Student: How does this starting design, a 67-residue minibinder, sit on its target, a DUF4440 domain-containing protein from an Acidobacteriota bacterium?

Target: MPRILSWRQRSRREYVGKENDRTQAGQGRCETHFSRTGAGCGVNPLSADKRFFNALIASDTQVLGRILTDDFILIDVMSGSEITKPAFLAAIGSGQVKFKAIEPADNRVRLYQTTAIITGRTQMNGRLGDAPFTSNSRYTHVFVSQQNEWRLATAQGTPIAATTG

Starting design: DSEREELRREAEILYQEMALLRGLYQMAVQSQGGNNPYSMSPENKRAFRRAFRRLQRRYERIQRRLQ

Tutor: Its first helix supplies most of the interface. At one end, binder I13, Q16, E17 and L20 meet a target strand and helix spanning I83 to A91. Binder L21 and L24 lie against target Q96, V97 and L128, while binder M27, A28 and S31 reach target M78 and the strand from F133 to S135. A loop and the second helix add contacts with target Q96, L128 and A131. All structures and binding effects here are computed predictions, with no experimental measurements behind them.

Student: With that as the template, what do E17P and L20R do?

Tutor: In the first helix, E17 rests against target A90 and A91, and L20 against target I83. This design is a far poorer predicted binder, with no reliable placement on the target. Proline probably disturbs the helix, and arginine may suit the nonpolar I83 badly, but their effects cannot be separated.

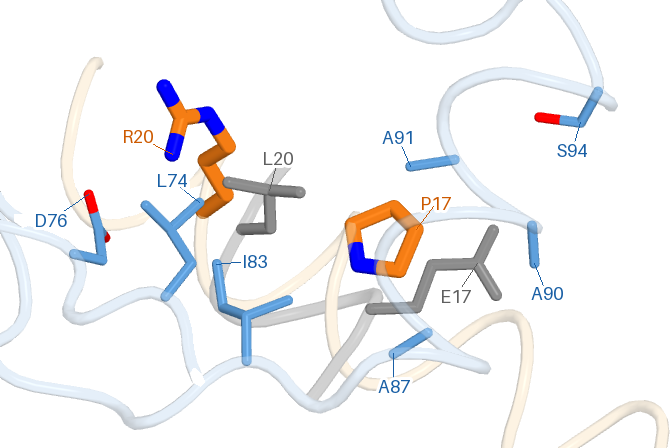
L20R and E17P near target I83, A90 and A91, with old side chains gray, new ones orange and target residues blue. Each close-up shows one of several predicted models, with close polar atoms joined by dashes; the description keeps to bonds found in a majority of the models.

Student: What about I13Y, E17D, A19F and F48Y together?

Tutor: I13 touches target P86 and A87, on the helix E17 also meets. A19 grazes the target around S81, and F48, in the second helix, contacts target L128. The result is a much poorer predicted binder whose position is uncertain. Larger aromatics might crowd the interface, or aspartate might be too short.

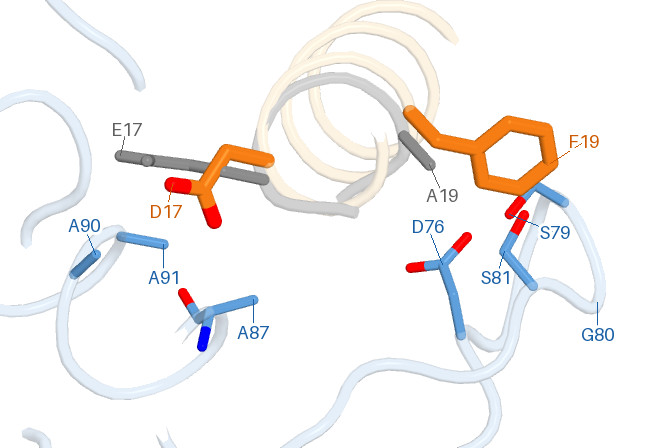
A19F and E17D, laid onto the template's pose, near target D76, S81, A90 and A91.

Student: And E17K with L20T?

Tutor: These replace the glutamate beside target A90 and A91 and the leucine on target I83. Again the design is a far poorer predicted binder, without a trustworthy docking. Charge reversal could be responsible, as could threonine's smaller nonpolar surface and weaker preference for helices.

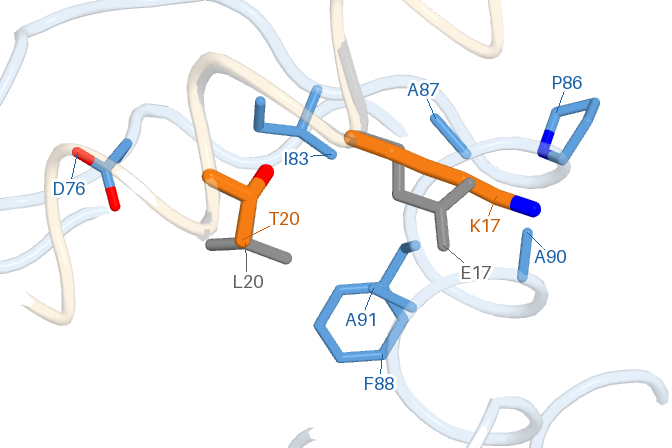
L20T and E17K, laid onto the template's pose, near target I83, A90 and A91.

Student: How does the combination I13L, E17D, S31N and F48E fare?

Tutor: I13 and E17 lie along the target helix, S31 touches target T134, and F48 meets target L128. It makes a much poorer predicted binder with no dependable pose, so the start remains the template. A charge beside L128 is a plausible cost, though any of the substitutions could contribute.

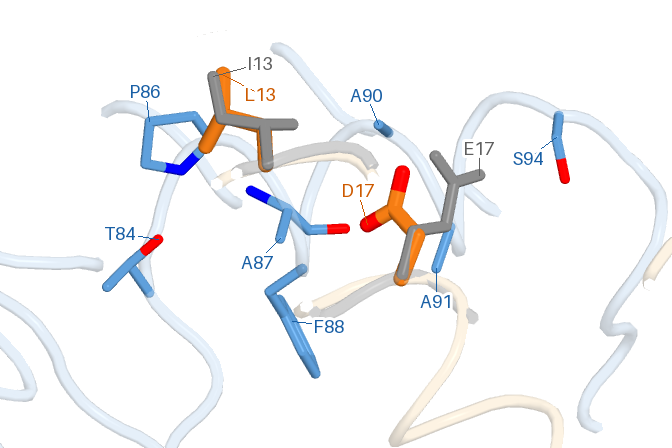
E17D and I13L, laid onto the template's pose, near target P86, A87, A90 and A91.

Student: What happens with M27N and Q32R?

Tutor: Late in the first helix, M27 contacts target M78 and S135, while Q32 only brushes target P132. This is a better predicted binder and becomes the template. The binder shifts: N27 nestles against target V77, M78 and P159 and hydrogen-bonds to S137, and binder A47 gains contact with target A131. R32 finds no lasting partner. Asparagine's fit against the polar strand seems the likelier explanation, but neither substitution is tested alone.

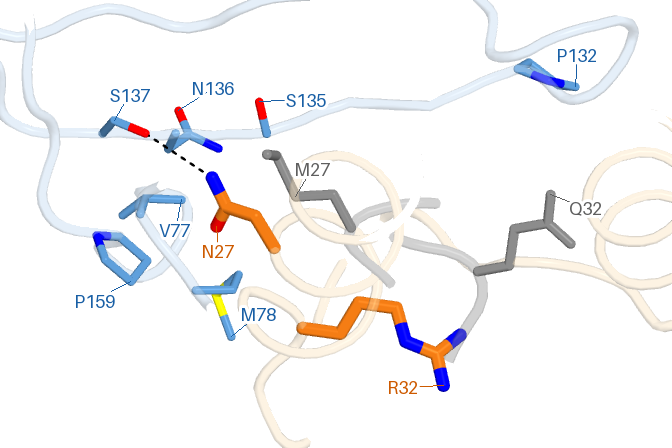
M27N and Q32R with target V77, M78, P132, S137 and P159.

Student: On that template, what does Q16Y do?

Tutor: Q16 lies against target I83, T84 and A87, hydrogen-bonding to both the backbone and side chain of T84. Tyrosine gives a far poorer predicted binder that cannot be placed with confidence. Its bulky ring presumably cannot reproduce the bonding of glutamine's amide, which offers a donor and an acceptor side by side.

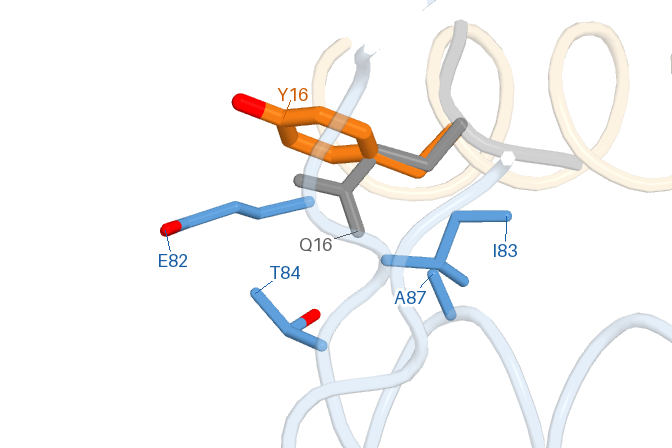
Q16Y beside target I83, T84 and A87.

Student: What about Q16E, E17D, Y25F and A47D?

Tutor: Q16 bonds to target T84, E17 meets target A90 and A91, Y25 touches target L128, and A47 sits against target D130 and A131. Together they yield a much poorer predicted binder, its pose unresolved. Glutamate lacks glutamine's hydrogen-bond donor, and binder D47 might repel target D130, but the blame cannot be assigned.

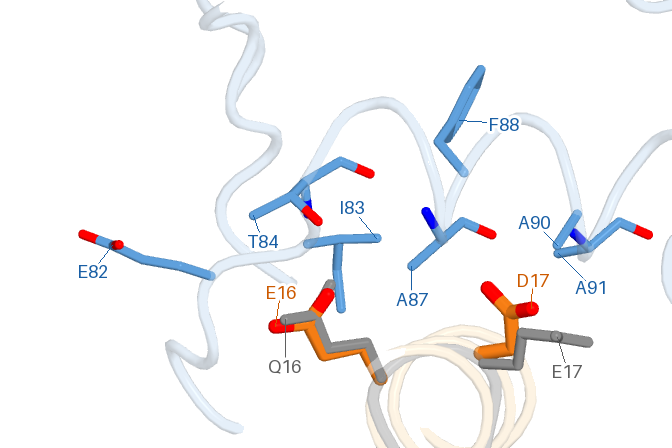
Q16E and E17D, laid onto the template's pose, near target T84, A87, A90 and A91.

Student: And P37K with N44Q?

Tutor: P37, in the binder's loop, has no persistent target contact, and N44, in the second helix, touches target P132. The design is a poorer predicted binder. K37 still has no partner, while Q44 contacts target A131 and hydrogen-bonds to the backbone of P132. These contacts do not explain the decline; an added hydrogen bond need not improve a design.

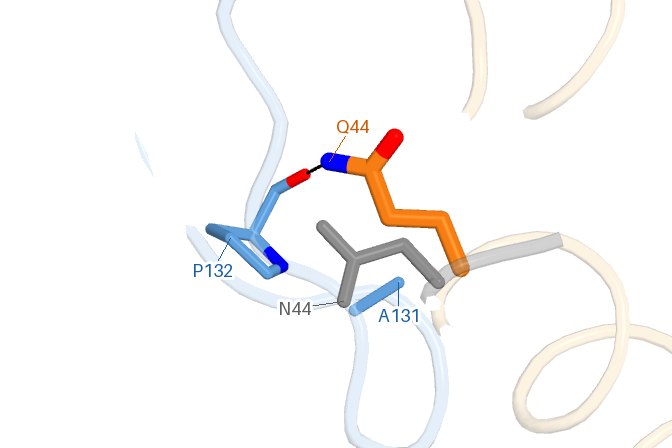
N44Q beside target A131 and P132.

Student: What does Q30L change?

Tutor: Q30, in the first helix, only skims target M78. With leucine the design is a better predicted binder, and it takes over as template. L30 settles against target M78 and P159, and its backbone hydrogen-bonds to that of target A162. Methionine and proline offer a nonpolar patch, which leucine probably covers better than a polar amide does.

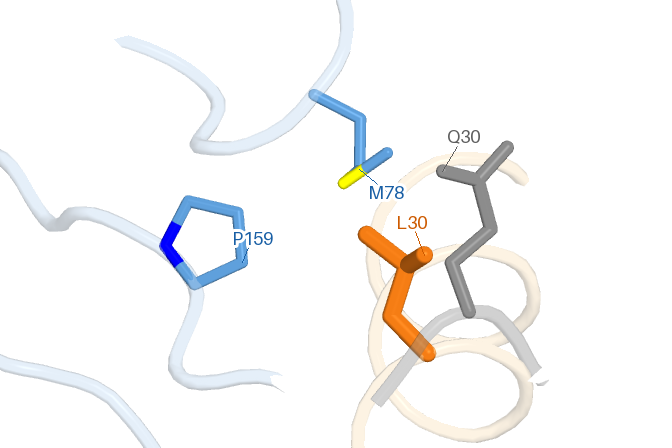
Q30L beside target M78 and P159.

Student: How about L21F, S31T, N44T and A51M?

Tutor: L21 touches target Q96 and L128. S31 contacts target S135 and bonds to the backbone of N136. N44 meets target P132, and A51 hardly reaches target Q96, L128 and G129. The combination is a better predicted binder, so all four substitutions enter the template.

F21 now also reaches target A91 and V97, and M51 makes firm contact where alanine fell short. T31 keeps the hydrogen bond while lying along target T134 to N136, and T44 touches target A131. Binder N27 trades its bond with target S137 for one to the N136 backbone, and binder L24 loses target V97. Fuller packing around target L128 may help, though no single substitution can take the credit.

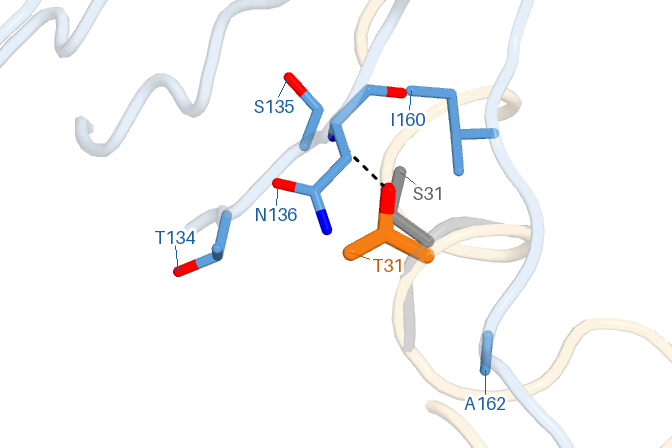
S31T beside target T134, S135 and N136.

Student: What does Q16I do to this template?

Tutor: Q16 still touches target I83 and A87 and bonds to T84. Isoleucine leaves a far poorer predicted binder with no convincing pose. Its side chain cannot hydrogen-bond, which, together with the tyrosine result, suggests that this site depends on glutamine's amide and reach.

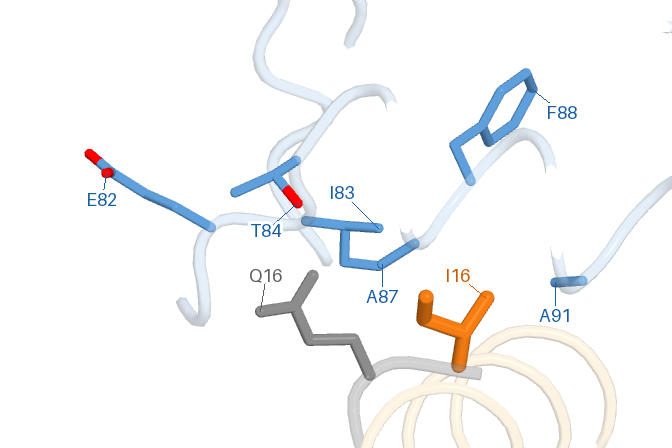
Q16I beside target I83, T84 and A87.

Student: And A28I?

Tutor: A28, in the first helix, lightly touches the target strand from F133 to S135. This design is a much poorer predicted binder. I28 does contact target F133, and binder L20 gains target I83, but binder F21 loses target L128, and binder N27 loses target V77 and M78. The branched side chain probably wedges the helix away from those partners.

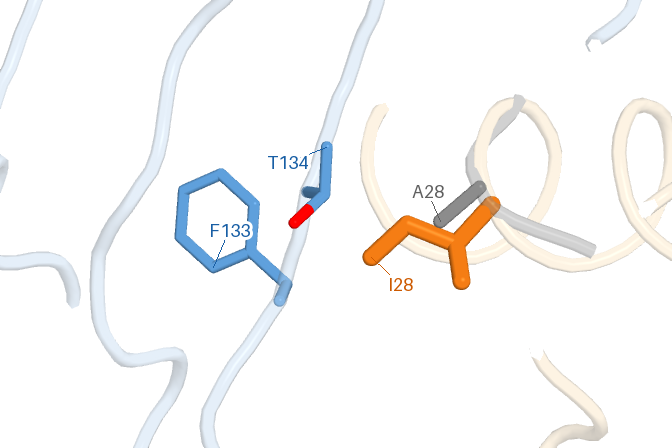
A28I beside target F133 and T134, with the template binder laid onto the new pose.

Student: What comes of A19L?

Tutor: A19 makes only glancing contact with target D76, S81 and I83. The design is about equally good as a predicted binder, and the template stays. The pose shifts, binder Q16 loses some packing against target T84, and binder N27 bonds to target S137 instead of N136. Leucine itself still just brushes the surface, so it probably buries little.

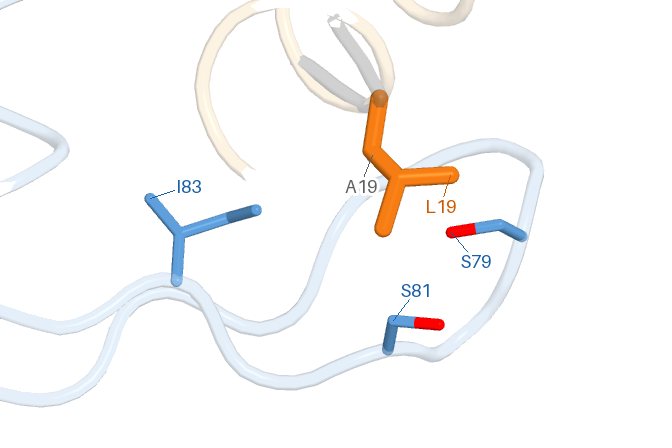
A19L near target S79, S81 and I83.

Student: What about E17Y alone?

Tutor: E17 rests on target A90 and A91. Tyrosine makes a poorer predicted binder, although it touches the same alanines. The contacts leave the preference for glutamate unexplained.

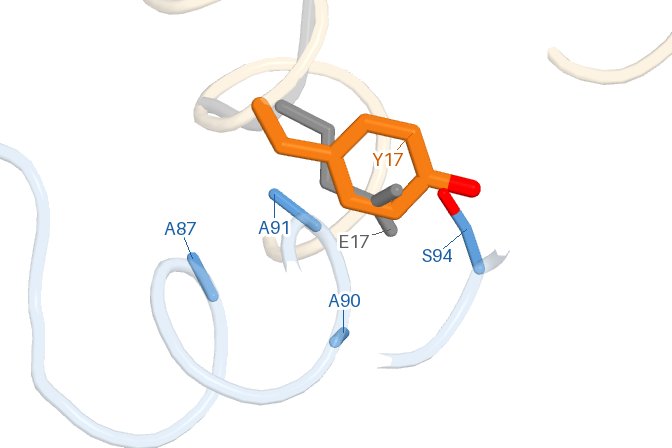
E17Y beside target A87, A90, A91 and S94.

Student: How does L30A fare?

Tutor: L30 covers target M78 and P159, with a backbone bond to target A162. The alanine version is a poorer predicted binder. A30 retains only P159, and binder N27 loses its packing against target V77, M78 and S135, despite gaining a bond to S137. As with glutamine here, the likely shortfall is nonpolar surface to cover M78.

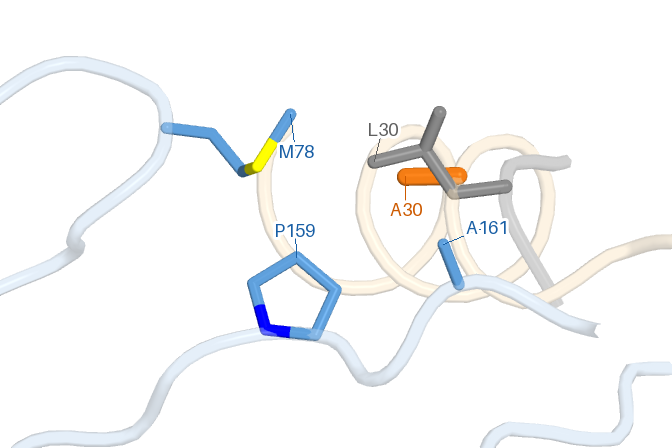
L30A beside target M78, P159 and A161.

Student: And Q26E?

Tutor: Q26, in the first helix, leans on target M78. This is neither a better nor a poorer predicted binder, so the substitution is not kept. E26 holds the same contact, while a shift brings binder L20 onto target I83 and takes binder N27 off M78. The similar shapes of glutamine and glutamate may matter more here than charge.

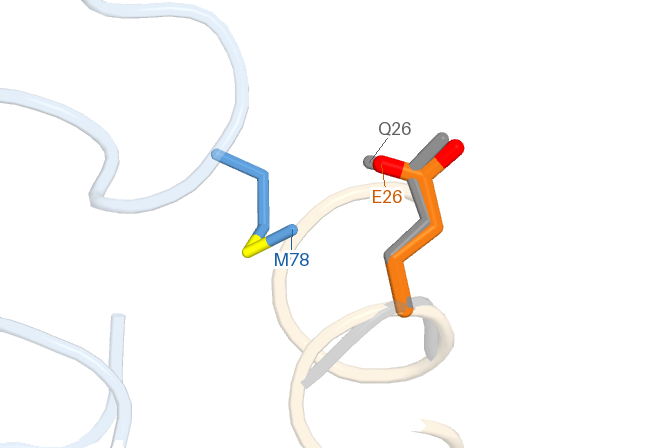
Q26E beside target M78.

Student: Which design comes out best overall?

Tutor: The current template, carrying L21F, M27N, Q30L, S31T, Q32R, N44T and A51M. It is a far better predicted binder than the start, and its interface is modelled with confidence.

Final design: DSEREELRREAEILYQEMALFRGLYQNAVLTRGGNNPYSMSPETKRAFRRMFRRLQRRYERIQRRLQ

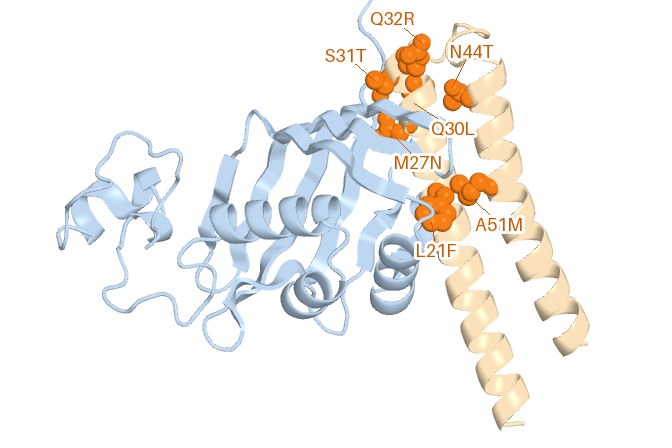
The whole final complex, with the target pale blue, the binder pale orange and side chains that differ from the start as orange spheres.

Student: So what does this target want from a binder?

Tutor: The predictions favor a helix with hydrogen bonds toward both ends of its contact face and nonpolar packing between. On the binder, that means glutamine at 16 for target T84, and compact polar residues, N27 and T31, for the target strand around N136. A leucine-sized nonpolar side chain at 30 suits target M78 and P159. Binder F21, L24, F48 and M51 supply large hydrophobic side chains around target L128, while binder T44 and A47 meet target A131. Single substitutions support Q16, E17, A28 and L30; the choices at 21, 27, 31, 44 and 51 are supported only in combination.

Binder positions 19 and 26 appear tolerant of leucine and glutamate, respectively. The predictions argue against replacing Q16 or E17, putting a bulky branched residue at 28, or trimming L30 to alanine.